Client: Which surface does my nanobody cover on its target, a methyltransferase small domain-containing protein from Bacilli?

Target sequence: MNENIFEDMAKRYDTPERIKLANIISKEVSTQLADSQEKTMIDYGSGTGLISVQLAHEVSELIMVDSSNEMLKIVDEKIKQSKLENTRTLLADFIQEVPEIKADIVMM

Starting nanobody: QVQLQESGGGLVQAGGSLRLSCAASGRTLSDYHVGWFRQAPGKEREFVATVFLTGNRAVYADFVKGRFTLSRDNAKNMVYLQMNSLKPEDTAVYYCGASLNPYFSPSGGPEVYWGQGTQVTVSS

Predicted complex (target, then binder):
Amino acid sequence: MNENIFEDMAKRYDTPERIKLANIISKEVSTQLADSQEKTMIDYGSGTGLISVQLAHEVSELIMVDSSNEMLKIVDEKIKQSKLENTRTLLADFIQEVPEIKADIVMM
Amino acid sequence: QVQLQESGGGLVQAGGSLRLSCAASGRTLSDYHVGWFRQAPGKEREFVATVFLTGNRAVYADFVKGRFTLSRDNAKNMVYLQMNSLKPEDTAVYYCGASLNPYFSPSGGPEVYWGQGTQVTVSS
Repeated sequence: MNENIFEDMAKRYDTPERIKLANIISKEVSTQLADSQEKTMIDYGSGTGLISVQLAHEVSELIMVDSSNEMLKIVDEKIKQSKLENTRTLLADFIQEVPEIKADIVMM
Repeated sequence: QVQLQESGGGLVQAGGSLRLSCAASGRTLSDYHVGWFRQAPGKEREFVATVFLTGNRAVYADFVKGRFTLSRDNAKNMVYLQMNSLKPEDTAVYYCGASLNPYFSPSGGPEVYWGQGTQVTVSS
């Protein structure tokens, strides 16, 4: 993805207010993940990933699920820029059956 | 508004070490994603190392190859960069940066608070 296009798309969704809220939530969730280095986490409805990408280093594997391809394109670029090697995206409609994925921690 | 001041730069021979410090004032760094960036003459500012406000694990540029270590001390409102095995190509002005936006970059615009920079010069 071109860097300018990524920045424009992210700014539409990642408003200053959403960023501030995401930072507050991420701090709180991080305290609850203290012993989760061996666990797999799934984030249902990840949006642009403002929260869970910040938490990727707290777990063994992070799976970020959203029904919007546009959101997951933003997430993929964030994964690349943050050099996250333990993170996957999954495009899924919550109404349809999701393939069986073992997860120790679920965020919604 | 957070204000940042770098120190610890200087002249060092190749293979040597330096520890850079970044002192923050005005606001607590615990609310910010922080990082180190550098700019050599005639080049654009480039990413060296960053850490999210939530984590203790930094992300490093590929050229670091284990030679540098970023650490954050929120109690002292400080960020450090330990630089070992320095090479002449590490010569640059090093900047501390802080942002509320977890995805800030050297070209990230006005959302990043920068220090004044500290010169690191590595001689062969």

Consultant: A mostly helical face, with numbering sequential along each chain rather than by an antibody scheme. The binder's CDR1 and CDR2 meet the target helix bearing Asn23 and Lys27, CDR2 also covers target Gln54 and His57, and CDR3 reaches target Leu50, Val53 and Lys78. Every structure and binding outcome here is a prediction, with no measurement behind it.

Client: Can I order Leu100Glu/Pro106Met without worrying about losing binding?

Consultant: Yes, binding is predicted to improve. In CDR3, Glu100 keeps leucine's backbone hydrogen bond to target Asn23. Pro106 has no lasting contact, whereas the longer, flexible methionine lies against target Lys78 and Gln81. Binder Pro102 also gains target Val53. The added packing plausibly helps, though neither replacement appears alone. This mutant becomes the incumbent, the best design so far.

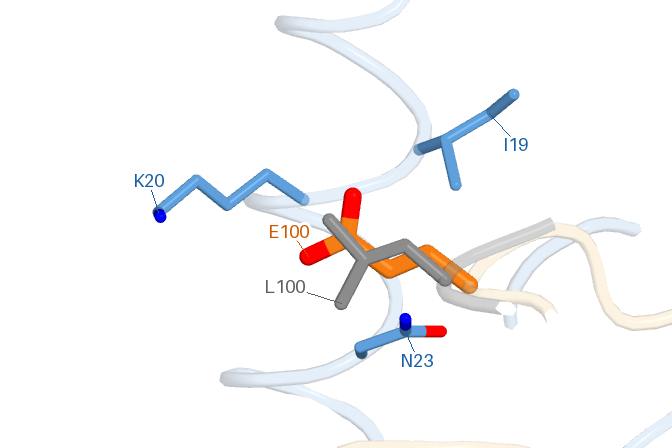
Leu100Glu near target Ile19, Lys20 and Asn23, with the old side chain gray, the new one orange and target residues blue. Here and below, any dashes link polar atoms that lie close in one sampled model; some don't hold up in repeat predictions, and the text doesn't count them.

Client: Suppose I claim that Gly55Arg/Pro102Tyr and the incumbent bind about equally. True or false?

Consultant: False; the mutant is predicted to bind worse. CDR2 position 55 makes no steady contact either way. Pro102 nestles against target Leu50, Val53 and Gln54, while tyrosine loses Leu50. The binder shifts, and its His33 trades a hydrogen bond with target Asn23 for one with Gln54. The larger ring may fit poorly, so the incumbent stays.

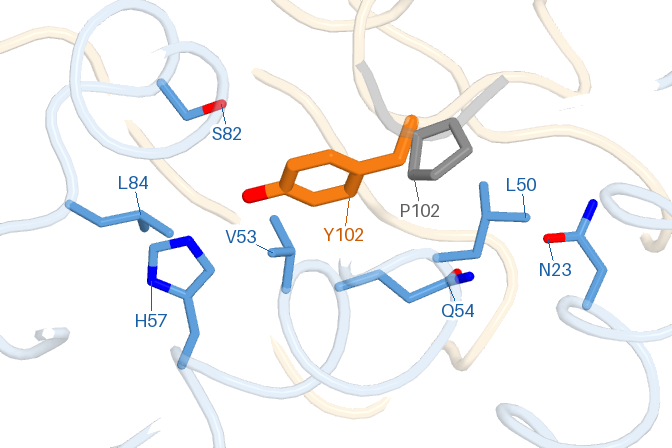
Pro102Tyr with target Leu50, Val53 and Gln54.

Client: Could Gly55Arg/Asn56Gly/Phe104Leu/Ser107Thr weaken the interaction?

Consultant: Unlikely; the predicted interaction strengthens. Thr107, with its extra methyl, rests on target Gln81, where serine has no firm contact. Gly56 only brushes the target, and Arg55 and Leu104 make no lasting contact. Binder Met106 gains target Ser82 and binder Glu111 pairs with target Lys11, although CDR1 loses its bonds to target Lys27. Credit cannot be divided, and all four replacements carry forward.

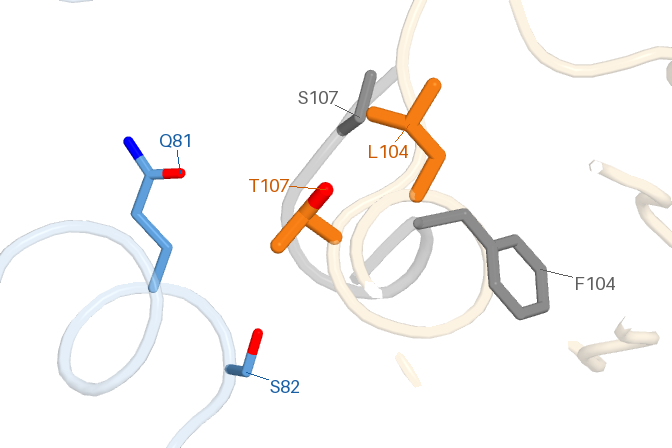
Ser107Thr and Phe104Leu with target Gln81 and Ser82, the old binder overlaid on the new pose.

Client: Does Ala58Thr/Pro102Tyr undermine what the incumbent does well?

Consultant: Yes, predicted binding falls. Ala58 in CDR2 grazes target His57, and threonine has no steady partner. Of proline's target contacts, Tyr102 keeps only Val53. The binder moves, restoring the bonds to target Lys27 but pulling its His33 off Asn23 and Gln54. That repeated disturbance casts suspicion on the tyrosine. Neither replacement is kept.

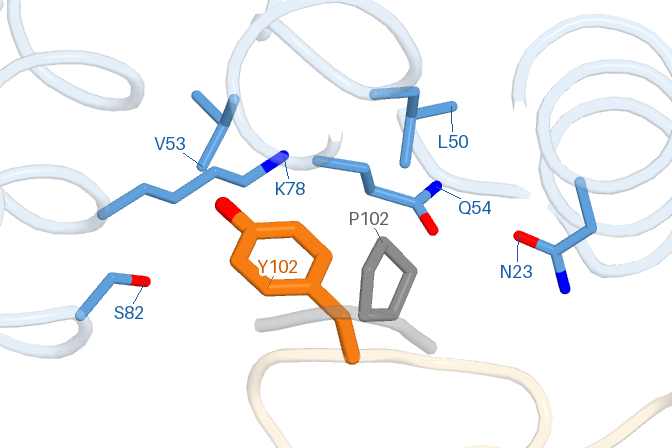
Pro102Tyr beside target Asn23, Leu50, Val53 and Gln54.

Client: Can I order Asp31Glu/Phe52Leu/Gly56Asp/Val59Arg and expect binding to hold?

Consultant: No, it is predicted to drop. Neither new acid finds a stable partner. In CDR2, Phe52 spans target Gln54 and His57, but leucine reaches only Gln54. Arg59 gives up valine's contact with that histidine to bond with the backbone of target Ser82 and Lys83. Uncovering the histidine may cost more than these bonds repay. The incumbent stands.

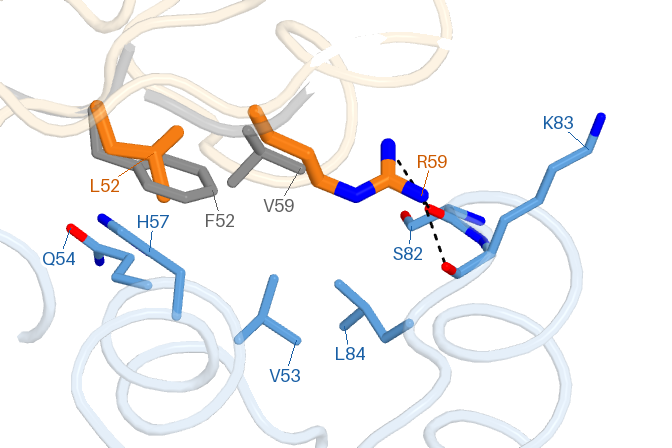
Phe52Leu and Val59Arg with target Gln54, His57, Ser82 and Lys83.

Client: True or false: Phe52Asp/Leu53Glu/Arg57Trp/Tyr103Arg binds about as well as the incumbent?

Consultant: False; it is predicted to bind far worse, with no reliable placement on the target. In the incumbent, Phe52 covers target Gln54 and His57, Leu53 lies on Asn23 and Lys27, and Arg57 hydrogen-bonds to Gln37. Binder Tyr103 bonds to the target backbone at Thr48 and Gly49 and leans on Leu50, Val53 and Lys78. Charging three packing residues while removing the arginine probably dismantles too much. All are dropped.

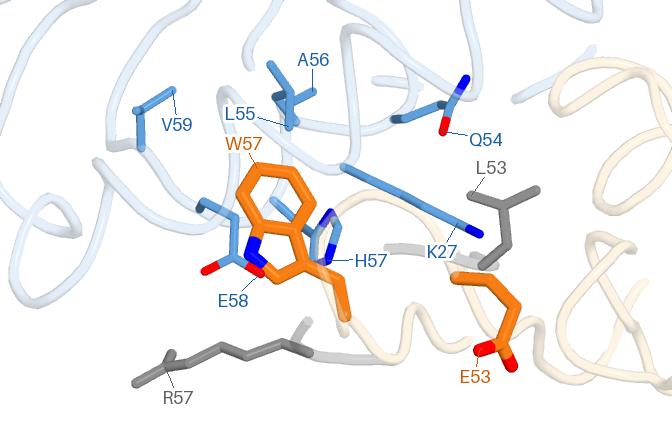
Arg57Trp and Leu53Glu with target Lys27, Gln54, His57 and Glu58, the mutant overlaid on the earlier pose.

Client: Might Pro102Tyr/Pro110Gly loosen the interaction?

Consultant: Yes, the predicted weakening is large. CDR3 position 110 has no steady contact before or after. Tyr102 again holds only target Val53, and the displaced binder loses its hydrogen bonds from His33 to target Asn23 and from Arg57 to target Gln37. Removing both prolines may also slacken the loop. The incumbent remains.

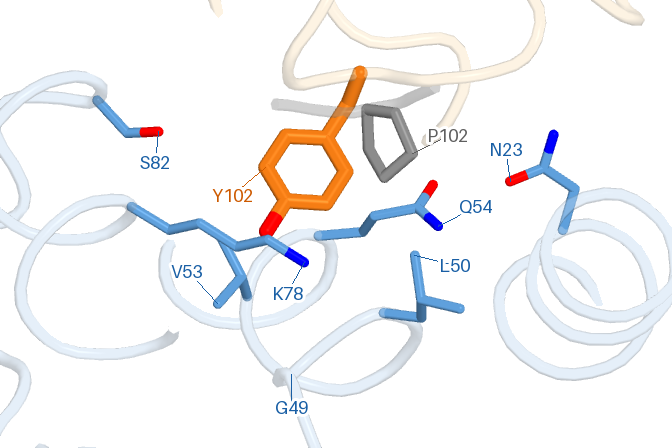
Pro102Tyr among target Gly49, Leu50, Val53 and Gln54.

Client: Does Leu53Ser/Pro102Tyr undercut the incumbent's strengths?

Consultant: Yes, predicted binding is far poorer. Leucine lies along target Asn23 and Lys27, whereas small, polar serine hardly reaches Lys27. Tyr102 retains all of proline's partners here, but binder His33 and Thr54 stop packing on target Gln54. Thinner packing across CDR1 and CDR2 is a plausible cause. We keep the incumbent.

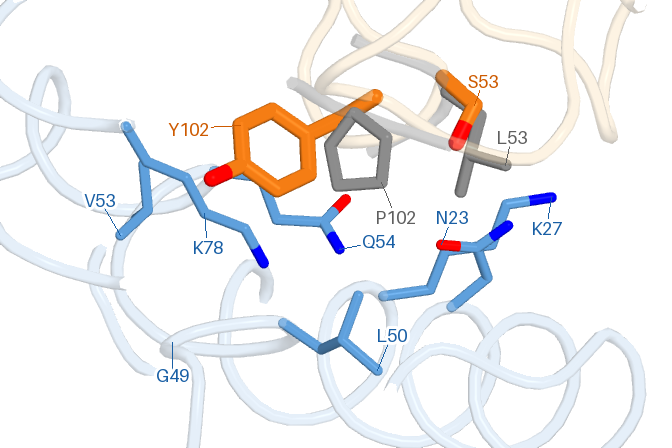
Pro102Tyr and Leu53Ser with target Asn23, Lys27, Leu50 and Gln54.

Client: Is Pro102Tyr/Val112Thr safe to order?

Consultant: No, expect a large drop in binding. Neither residue at CDR3 position 112 engages the target. Tyr102 exchanges target Leu50 for Lys78, the pose shifts, and the hydrogen bonds from binder His33 to target Asn23 and binder Arg57 to target Gln37 break. Tyrosine is the likelier culprit, and the pair is set aside.

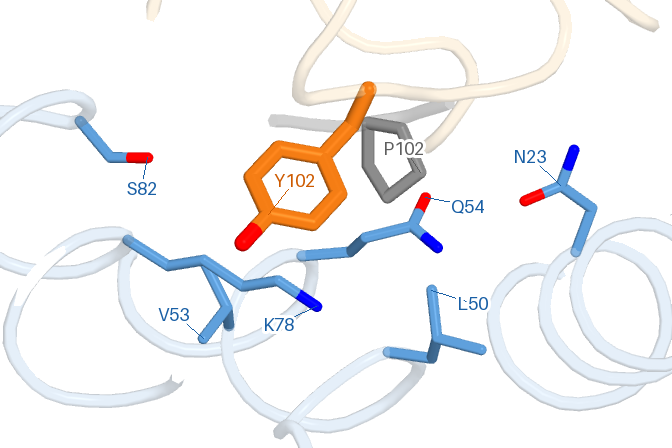
Pro102Tyr near target Leu50, Val53, Gln54 and Lys78.

Client: My claim is that Leu53Ile/Glu111Arg binds about like the incumbent. True?

Consultant: False; it is predicted to bind better. Isoleucine preserves leucine's hydrophobic packing on target Asn23 and Lys27. Arg111 surrenders the salt bridge with target Lys11 and only skims it, while binder Arg57 adds a hydrogen bond to the backbone of target His57. These contacts do not clearly explain the gain, but they suggest that salt bridge is dispensable. This is the new incumbent.

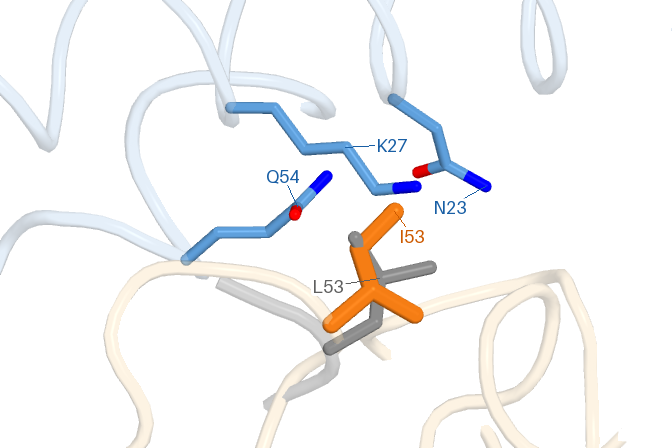
Leu53Ile with target Asn23, Lys27 and Gln54.

Client: Could Arg57Lys/Asn101Val weaken binding?

Consultant: Yes, severely in the prediction, which yields no trustworthy pose. Binder Arg57 bonds to target Gln37 and the His57 backbone and forms a salt bridge with Glu58. Lysine keeps the charge but lacks the broad guanidinium group that can serve several partners. Replacing Asn101, which rests on target Ile19, may contribute too. Neither carries forward.

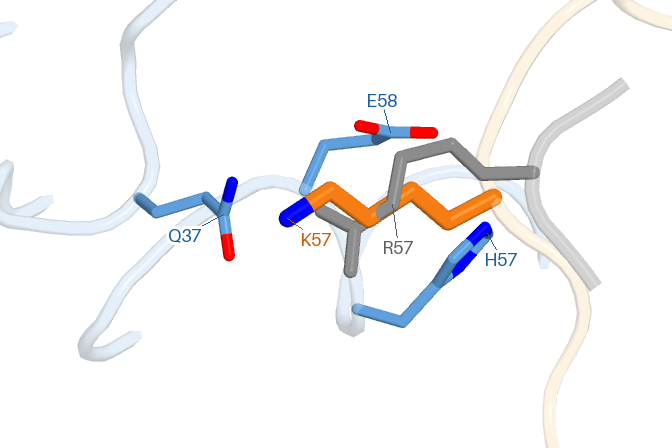
Arg57Lys with target Gln37, His57 and Glu58, the mutant overlaid on the earlier pose.

Client: Does Pro102Tyr/Arg111Glu erode what the incumbent achieves?

Consultant: Yes, predicted binding falls sharply. The restored Glu111 does not recover its salt bridge, and Tyr102 keeps just target Val53. Binder Glu100 pairs with target Lys20, but binder His33 and Phe52 lose target Asn23 and Gln54, respectively. Since an earlier incumbent carries Glu111, I suspect mainly the tyrosine. The incumbent is unchanged.

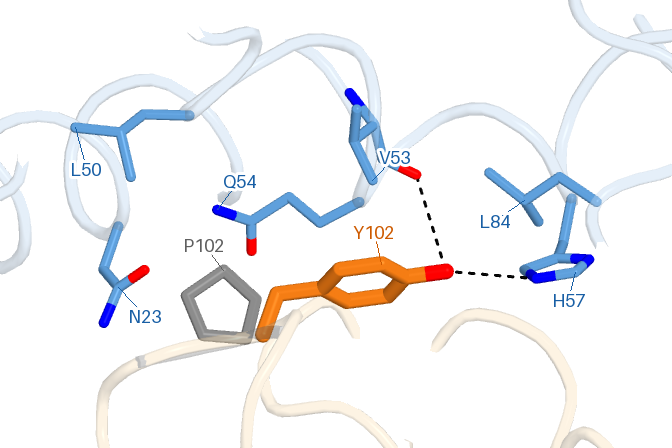
Pro102Tyr alongside target Asn23, Leu50, Val53 and Gln54.

Client: Can I order Ser30Leu/Phe52Leu/Arg55Phe/Pro102Asp without risking binding?

Consultant: No, it is predicted to bind far worse, and no dependable pose emerges. In the incumbent, Ser30 grazes target Lys27, Arg55 rests on Thr31, and Phe52 covers Gln54 and His57. Aspartate at 102 would put a charge against hydrophobic target Leu50 and Val53, a likely penalty, though any of the four could contribute. None is kept.

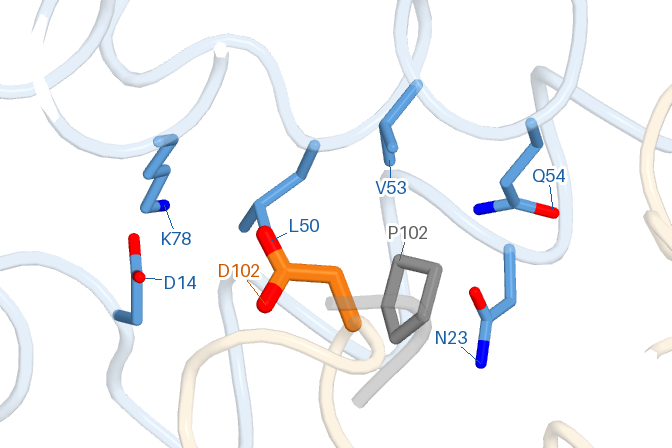
Pro102Asp with target Leu50, Val53 and Gln54, the mutant overlaid on the earlier pose.

Client: Ile53Val/Arg57His and the incumbent bind about equally: true or false?

Consultant: False; the mutant's predicted binding is far weaker. The binder's valine still meets target Asn23 and Lys27. Its new histidine hydrogen-bonds to target Gln37 and Glu58 but loses arginine's salt bridge and its bonds with target His57. A shorter, mostly neutral side chain seems a poor substitute, though the smaller valine may also matter. The incumbent holds.

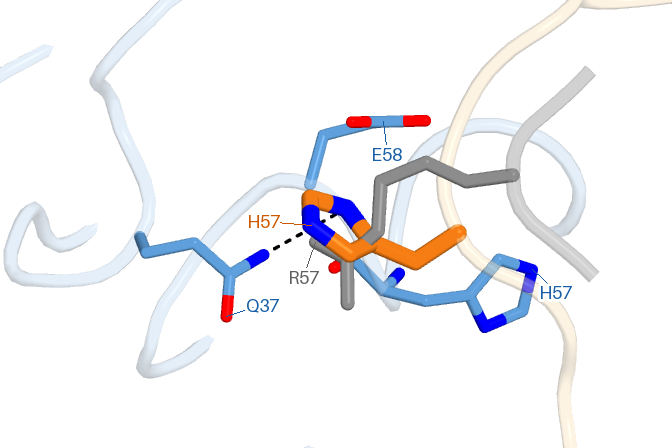
Arg57His with target Gln37, His57 and Glu58.

Client: Is Phe52Tyr/Thr107Ser liable to weaken the interaction?

Consultant: Yes, and by a wide predicted margin. Tyr52 keeps phenylalanine's contacts with target Gln54 and His57. Ser107 only brushes target Glu7 and Gln81, losing threonine's packing, and binder Met106 moves from target Ser82 to Gln81. The added hydroxyl or missing methyl may hurt, but these modest changes do not explain so large a loss. Both are discarded.

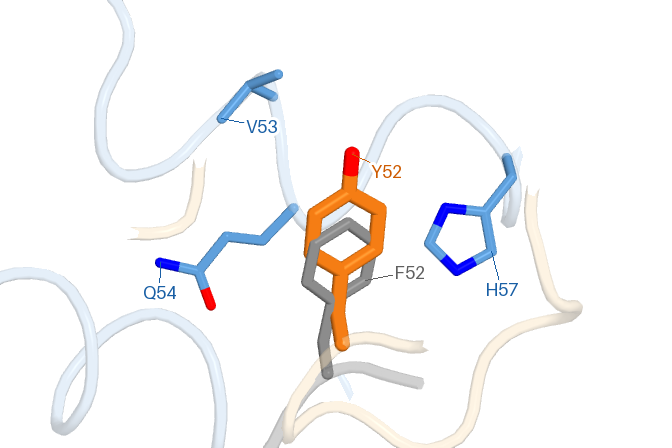
Phe52Tyr with target Val53, Gln54 and His57.

Client: Does Phe52Thr/Pro102Val compromise the incumbent's hold?

Consultant: Yes, predicted binding is much worse, without a credible pose. Threonine lacks the ring that covers target Gln54 and His57. Valine is hydrophobic enough for target Leu50 and Val53 but cannot restrain the backbone as proline does. Either loss could be responsible, and the incumbent stays.

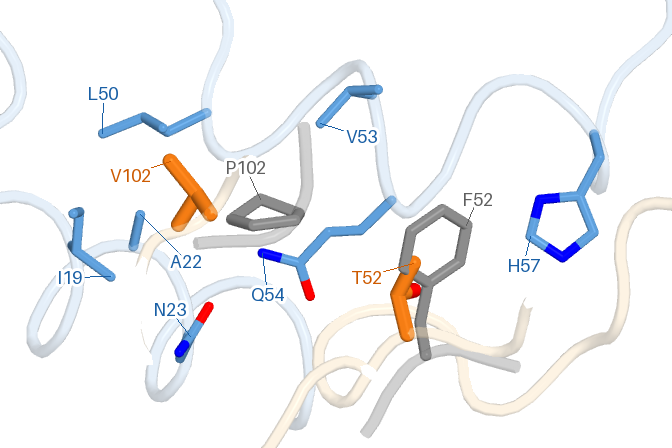
Pro102Val and Phe52Thr with target Leu50, Val53, Gln54 and His57, the mutant overlaid on the earlier pose.

Client: Which design comes out best overall?

Consultant: The one carrying Leu53Ile/Gly55Arg/Asn56Gly/Leu100Glu/Phe104Leu/Pro106Met/Ser107Thr/Glu111Arg. Its interface is confidently modelled, and it is predicted to bind far better than the start.

Final nanobody: QVQLQESGGGLVQAGGSLRLSCAASGRTLSDYHVGWFRQAPGKEREFVATVFITRGRAVYADFVKGRFTLSRDNAKNMVYLQMNSLKPEDTAVYYCGASENPYLSMTGGPRVYWGQGTQVTVSS

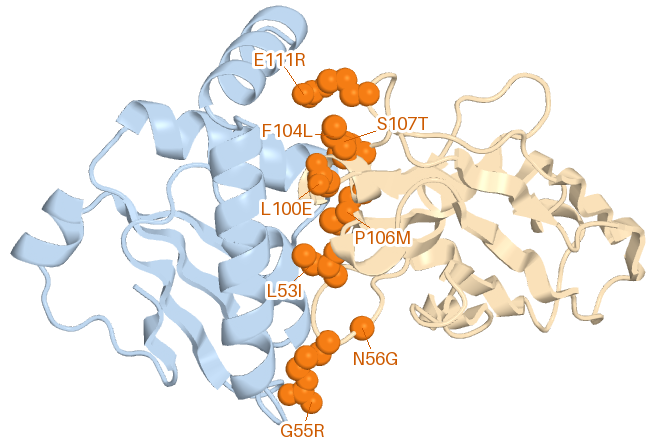
The whole final complex, with the target pale blue, the binder pale orange and side chains that differ from the start as orange spheres.

Client: What does this target want from a binder?

Consultant: The predictions favor a compact, rigid proline at binder 102 against target Leu50, Val53 and Gln54, with Tyr103 beside it bonding to the target's Gly49 backbone. In CDR2 they favor phenylalanine at 52 over target Gln54 and His57, a bulky aliphatic residue at 53 against Asn23 and Lys27, and arginine at 57 for Gln37, His57 and Glu58. Binder His33 keeps its bond to target Asn23 in the best design, and Met106 and Thr107 add packing around target Gln81 and Ser82.

They disfavor tyrosine at 102, which loses in every pairing, as well as charged or small polar residues at 52, 53 or 102, and even similar-looking substitutes for Phe52 or Arg57. Because replacements come in groups, these are inferences from recurring patterns. Salt bridges to target Lys11 and Lys27 appear expendable, so avoid trading central packing for an extra charge pair.